A tryptophan on a β-strand is the landmark of this site on bacterial single-stranded DNA-binding protein, a surface that also includes several arginines and adjoining loops. The binder is a helical miniprotein of 63 residues.

Target sequence: MARSSANITVKGNNVIDVELRYANSGTAMLRLRLAVERWKRNGEDWEKTQTSFVNCQLWGDLAEQTSTIVQKGMRCQVEGRLEERSWEDATTGDTRYAMQVVADDVFIPVEDIESMVRVQRGDKSQAKPQQSSAPAASAPAGDPFDEELDF

Starting binder: GDEDLLGALMALEALEEVTNEEFGRVKDFLERNPDKYRAEAARAKNSYHLASILLRDYRRAQQ

Backbone model:
Amino acid sequence: MARSSANITVKGNNVIDVELRYANSGTAMLRLRLAVERWKRNGEDWEKTQTSFVNCQLWGDLAEQTSTIVQKGMRCQVEGRLEERSWEDATTGDTRYAMQVVADDVFIPVEDIESMVRVQRGDKSQAKPQQSSAPAASAPAGDPFDEELDF
Amino acid sequence: GDEDLLGALMALEALEEVTNEEFGRVKDFLERNPDKYRAEAARAKNSYHLASILLRDYRRAQQ
């Protein structure tokens, strides 16, 4: 029974190349890095005061699907769980921390879409198509990146 | 395994003090020594820790 979670929604522009990768288990992996800009009013003008960067980790089917749609520069919204990793820096010995979002979903603003084709599911299987639905490969167990290196 | 090495590269790429140029060089350095870093992965706390070890070793080798 989960008693705690840090659920977060992040909307921004992806600033890195989108590269789909696969673990030995066959699980797809994808990273996004969202730039989140803050603006404030300065008299009659607007000025950017801050840009924050949020690293997002995507797994499984979400990673594969996102890689075919999201590109560098595109605006999107990621919803997921905020997680922290820590380690002792090998050079200095100092404790360091990194935050990331493990994505549950990705959304594209409709105003940024000129056209789309909806996914068609489950009709006409005349040939011997085989959807290999490897049970664990497309869905991480909801675990964080864990303390051991899985990838 | 190779999953650990991929994770370390992804963590390395996320570190702000590492430029794209240095990242490429560290990646090449890792690819010349994969068995060493597979062994290091067994003792590393996480992928960021392994990335930190890799970066340290690379920078020492450049001196």

At the start, binder residues Leu15, Tyr48 and His49 lie against that tryptophan, Trp87, while Glu13, Glu16 and Glu17 form salt bridges with target Arg21, Arg33 and Arg96. Each mutant is built from, and compared with, the best binder so far, called the working design. All structures and outcomes here are computed, not measured.

## A44G

In the modelled complex, the A44G mutant binds far more favorably than the starting binder and becomes the working design. Neither alanine nor glycine at this loop position keeps a steady contact with the target. Elsewhere, binder Leu6 now meets target Ala23, and binder Tyr48 gains a hydrogen bond to target Gln100. Binder Lys45 loses its hydrogen bond to target Ser86, and binder Arg56 leaves target Thr91. Glycine allows backbone angles that alanine resists, so it may help neighboring helix 4 settle.

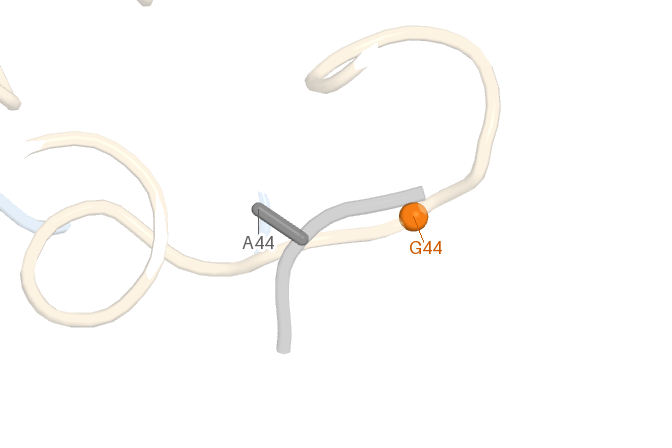
A44G, with the old binder laid onto the new pose: the old side chain is gray, the new orange, and target residues, blue in close-ups, are too distant to appear here. Each close-up shows one of several predicted models, with close polar atoms joined by dashes; the text goes by what most predictions agree on, which may be fewer bonds.

## Y48N

Swapped into the working design, Y48N is predicted to impair binding severely. Tyr48, on helix 4, rests against target Arg85, Trp87 and Ala98 and hydrogen-bonds to Gln100. The mutant has no reliable placement on the target. Asparagine can form hydrogen bonds, but probably lacks the reach and broad face needed here.

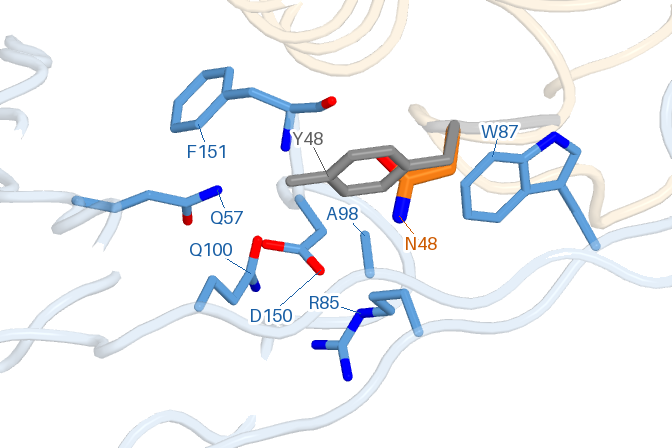
Y48N laid onto the earlier pose, with target Arg85, Trp87, Ala98 and Gln100.

## L6H

With L6H in the binder, predicted affinity falls sharply. Leu6, on helix 1, covers target Arg21, Tyr22 and Ala23, whereas the mutant finds no convincing bound position. A rigid, polar imidazole may fit this strand less well than leucine's branched hydrocarbon.

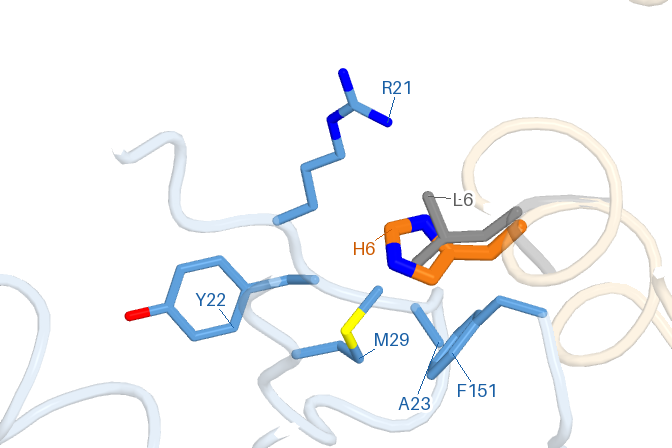
L6H overlaid on the earlier pose, beside target Arg21, Tyr22 and Ala23.

## E3K

In the calculations, E3K appears to compromise binding greatly. Glu3, on helix 1, touches target Ala23 and hydrogen-bonds to Ser25. Lysine instead meets target Phe151, and the binder shifts. Lysine cannot accept a hydrogen bond as glutamate does, and its positive charge may be unwelcome on an arginine-rich surface.

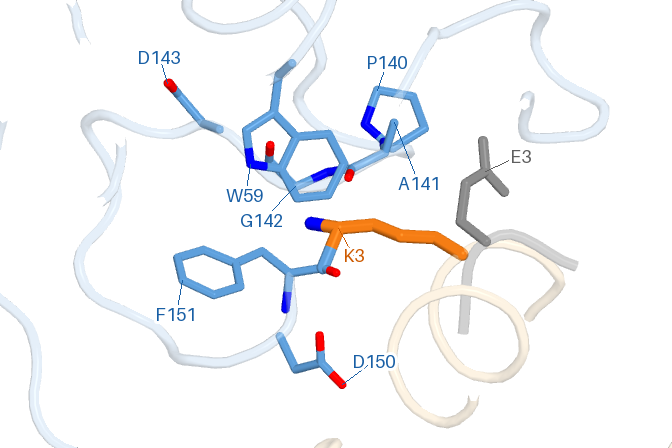
E3K with target Trp59, Asp143, Asp150 and Phe151.

## G7Y

The modelled G7Y mutant binds far less favorably than the working design. Gly7, on helix 1, has no steady target partner, yet tyrosine here leaves the docking uncertain. There may simply be no room for a large ring.

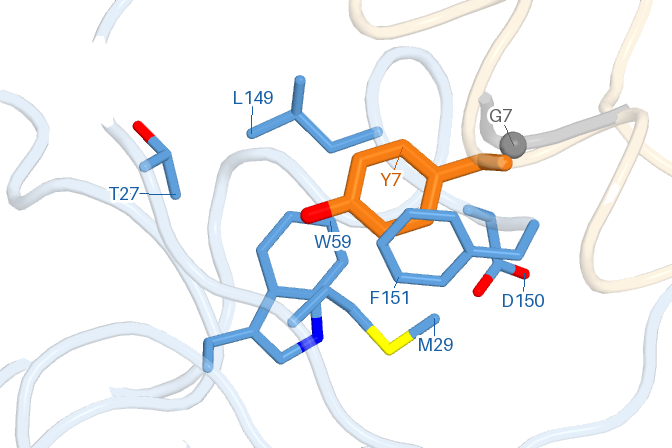
G7Y laid onto the earlier pose, near target Thr27, Met29 and Trp59.

## M10A

Introducing M10A strongly impairs predicted binding. In the working design, Met10 of helix 1 lies against target Met29 and Arg31. With alanine, no dependable complex emerges, presumably because a methyl group cannot span the gap to those residues.

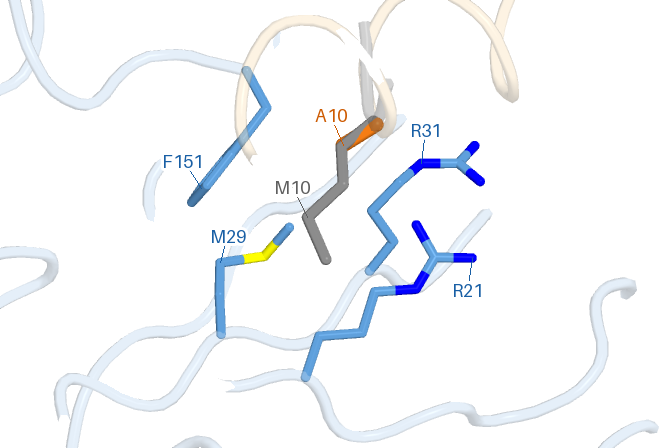
M10A overlaid on the earlier pose, with target Arg21, Met29 and Arg31.

## Y48M

When Y48M enters the binder, computed affinity drops steeply. The tyrosine's contacts around target Trp87 give way to an ill-defined binding mode. Methionine is long and hydrophobic but has neither ring nor hydroxyl, which suggests that nonpolar length is insufficient.

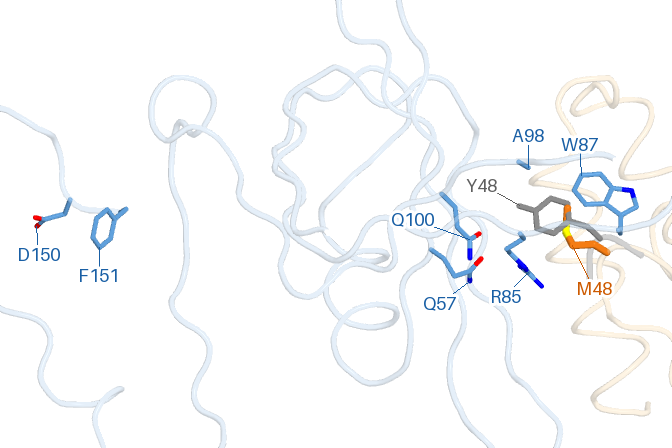
Y48M with target Arg85, Trp87, Ala98 and Gln100.

## S47V

By the prediction, S47V appears to weaken binding. Neither serine nor valine at this helix 4 position holds a target contact, and binder His49 even gains a hydrogen bond to the backbone of target Glu88. The contacts do not explain the loss.

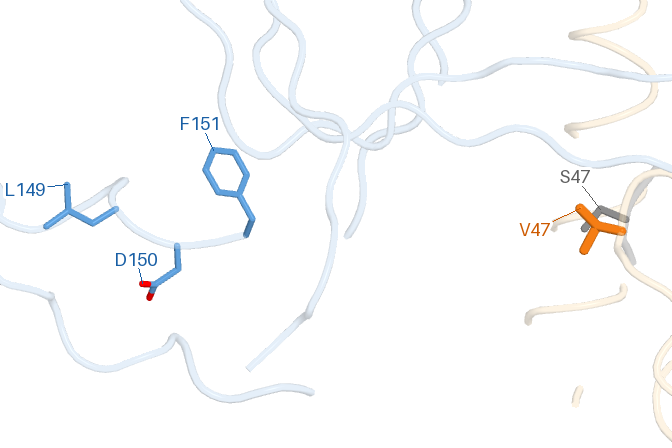
S47V with target Leu149, Asp150 and Phe151.

## M10Q

In simulation, the M10Q mutant binds much less favorably than the working design. It cannot be placed with confidence, although glutamine is about as long as methionine. A polar amide is probably a poor substitute for the thioether against target Met29 and Arg31.

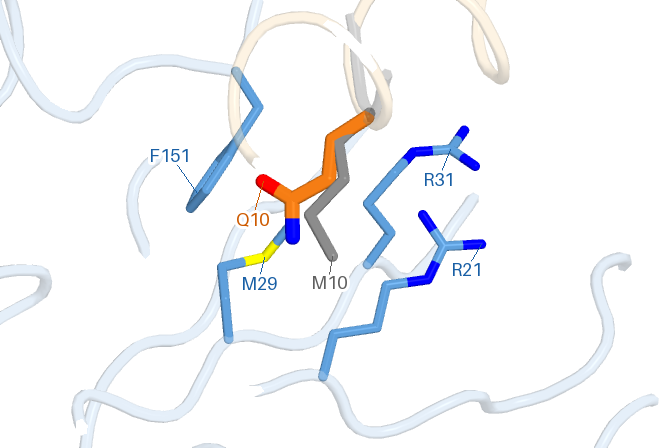
M10Q laid onto the earlier pose, with target Arg21, Met29 and Arg31.

## M10E

Placed in the working design, M10E is expected to impair binding heavily. Glutamate could in principle pair with target Arg31, but no trustworthy arrangement replaces the methionine's packing. Burying a charge beside target Met29 may cost more than a salt bridge would return.

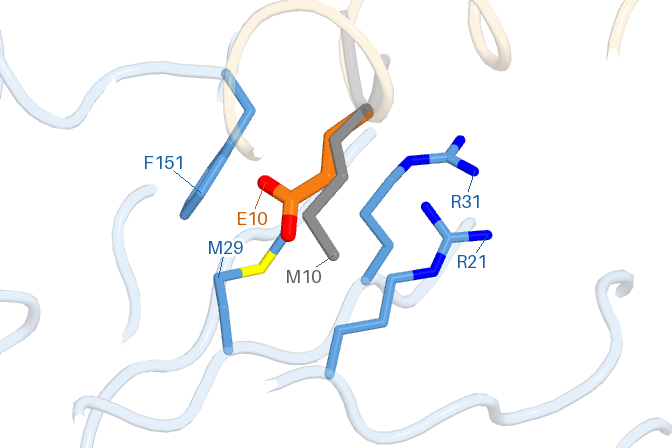
M10E overlaid on the earlier pose, with target Arg21, Met29 and Arg31.

## I53H

With I53H, predicted affinity falls. Histidine keeps the contact that Ile53, on helix 4, makes with target Ala90, and the backbone of binder Glu13 gains a hydrogen bond to target Arg31. These contacts leave the decline unexplained, though alanine's methyl group may prefer an aliphatic neighbor.

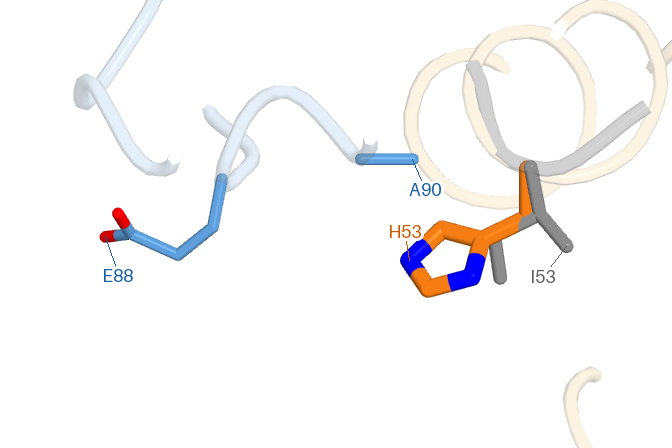
I53H with target Glu88 and Ala90.

## S52L

Computationally, S52L appears to compromise binding severely. Ser52, on helix 4, hydrogen-bonds to the backbone of target Ala90, while the mutant has no settled position. Leucine removes the hydroxyl and probably crowds the target loop.

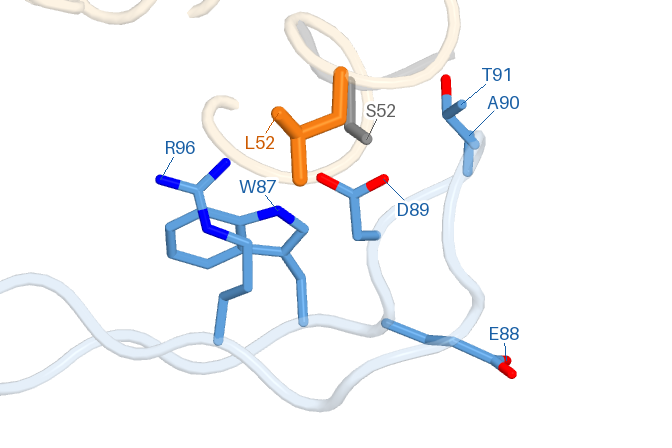
S52L laid onto the earlier pose, with target Trp87, Asp89, Ala90 and Arg96.

## I53Y

The I53Y mutant is modelled to bind far less favorably than the working design. Isoleucine sits against target Ala90, but tyrosine yields no credible docking. Together with the milder loss for histidine, this suggests that rings suit the position poorly, especially large ones.

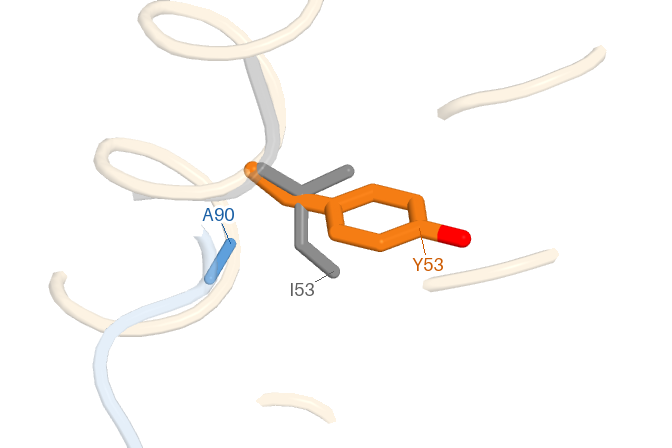
I53Y overlaid on the earlier pose, beside target Ala90.

## Y48I

Swapping in Y48I greatly impairs predicted binding. Without the tyrosine against target Arg85, Trp87 and Ala98, the binder's placement is again uncertain. Asparagine, methionine and isoleucine all remove both the ring and its hydroxyl, so the value of each feature cannot be separated.

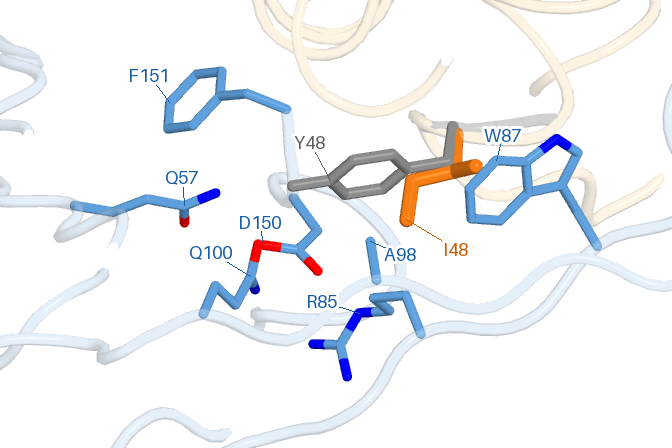
Y48I laid onto the earlier pose, with target Arg85, Trp87, Ala98 and Gln100.

## H49R

Once H49R is in the binder, computed affinity falls markedly. His49, on helix 4, leans on target Trp87, and the mutant gives no well-defined complex. Arginine can stack on tryptophan, but its length and charge may be hard to accommodate here.

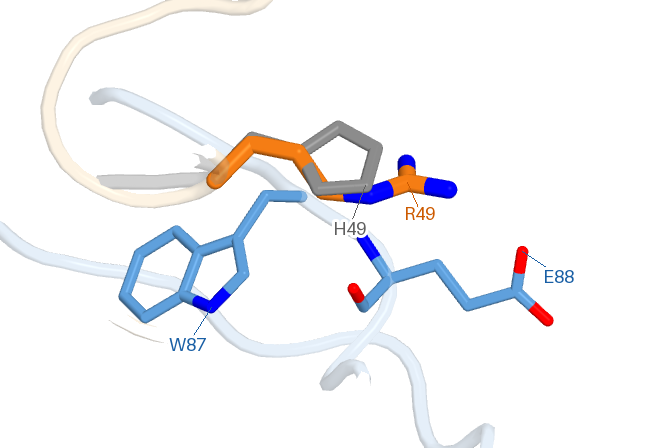
H49R overlaid on the earlier pose, with target Trp87 and Glu88.

## M10F

In the calculations, M10F appears to boost binding greatly, and it joins A44G in the working design. Phenylalanine retains the contacts with target Met29 and Arg31 and extends to Asn55, Cys56, Gln57 and Gln100. Binder Glu3, Leu6 and Tyr48 also gain packing against target Thr27, Trp59 and Gln100, respectively. A broad nonpolar ring plausibly covers these strands more fully than methionine, whereas alanine is too small and glutamine and glutamate too polar.

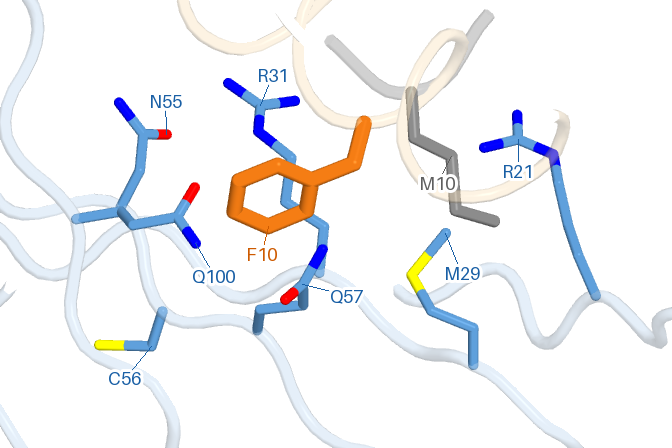
M10F with target Met29, Arg31, Asn55, Cys56, Gln57 and Gln100.

## What the target asks of a binder

The best design is A44G+M10F, predicted to bind far better than the start, with a confidently modelled interface.

Final binder: GDEDLLGALFALEALEEVTNEEFGRVKDFLERNPDKYRAEAARGKNSYHLASILLRDYRRAQQ

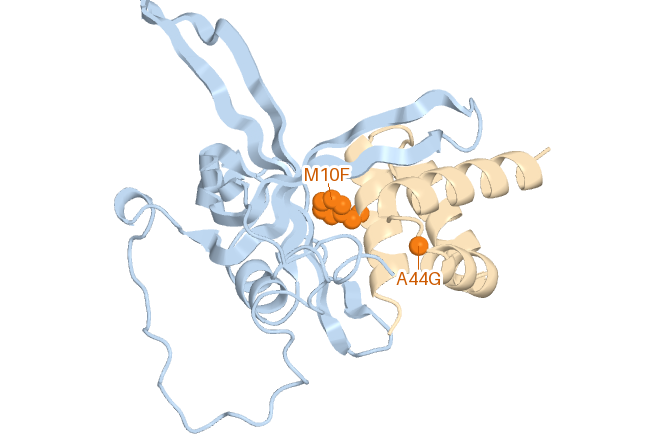
The whole final complex, with the target pale blue, the binder pale orange and A44G+M10F marked by orange spheres.

The predictions favor an aromatic anchor on each of the binder's main contact helices: Phe10 against target Met29 and Arg31, and Tyr48 against target Trp87 with a hydrogen bond to Gln100. Around these anchors they favor aliphatic Leu6 and Ile53, hydrogen-bonding Glu3 and Ser52, and the compact ring of His49. Binder Glu13, Glu16 and Glu17 still pair with target arginines, although no mutant tests them.

Positions without steady contacts also matter, with glycine preferred at binder positions 7 and 44 and serine at 47 over the alternatives tried. The predictions argue against small or polar side chains at 10, nonaromatic ones at 48, histidine at 6, positive charge at 3 or 49, and added bulk at 7, 52 or 53.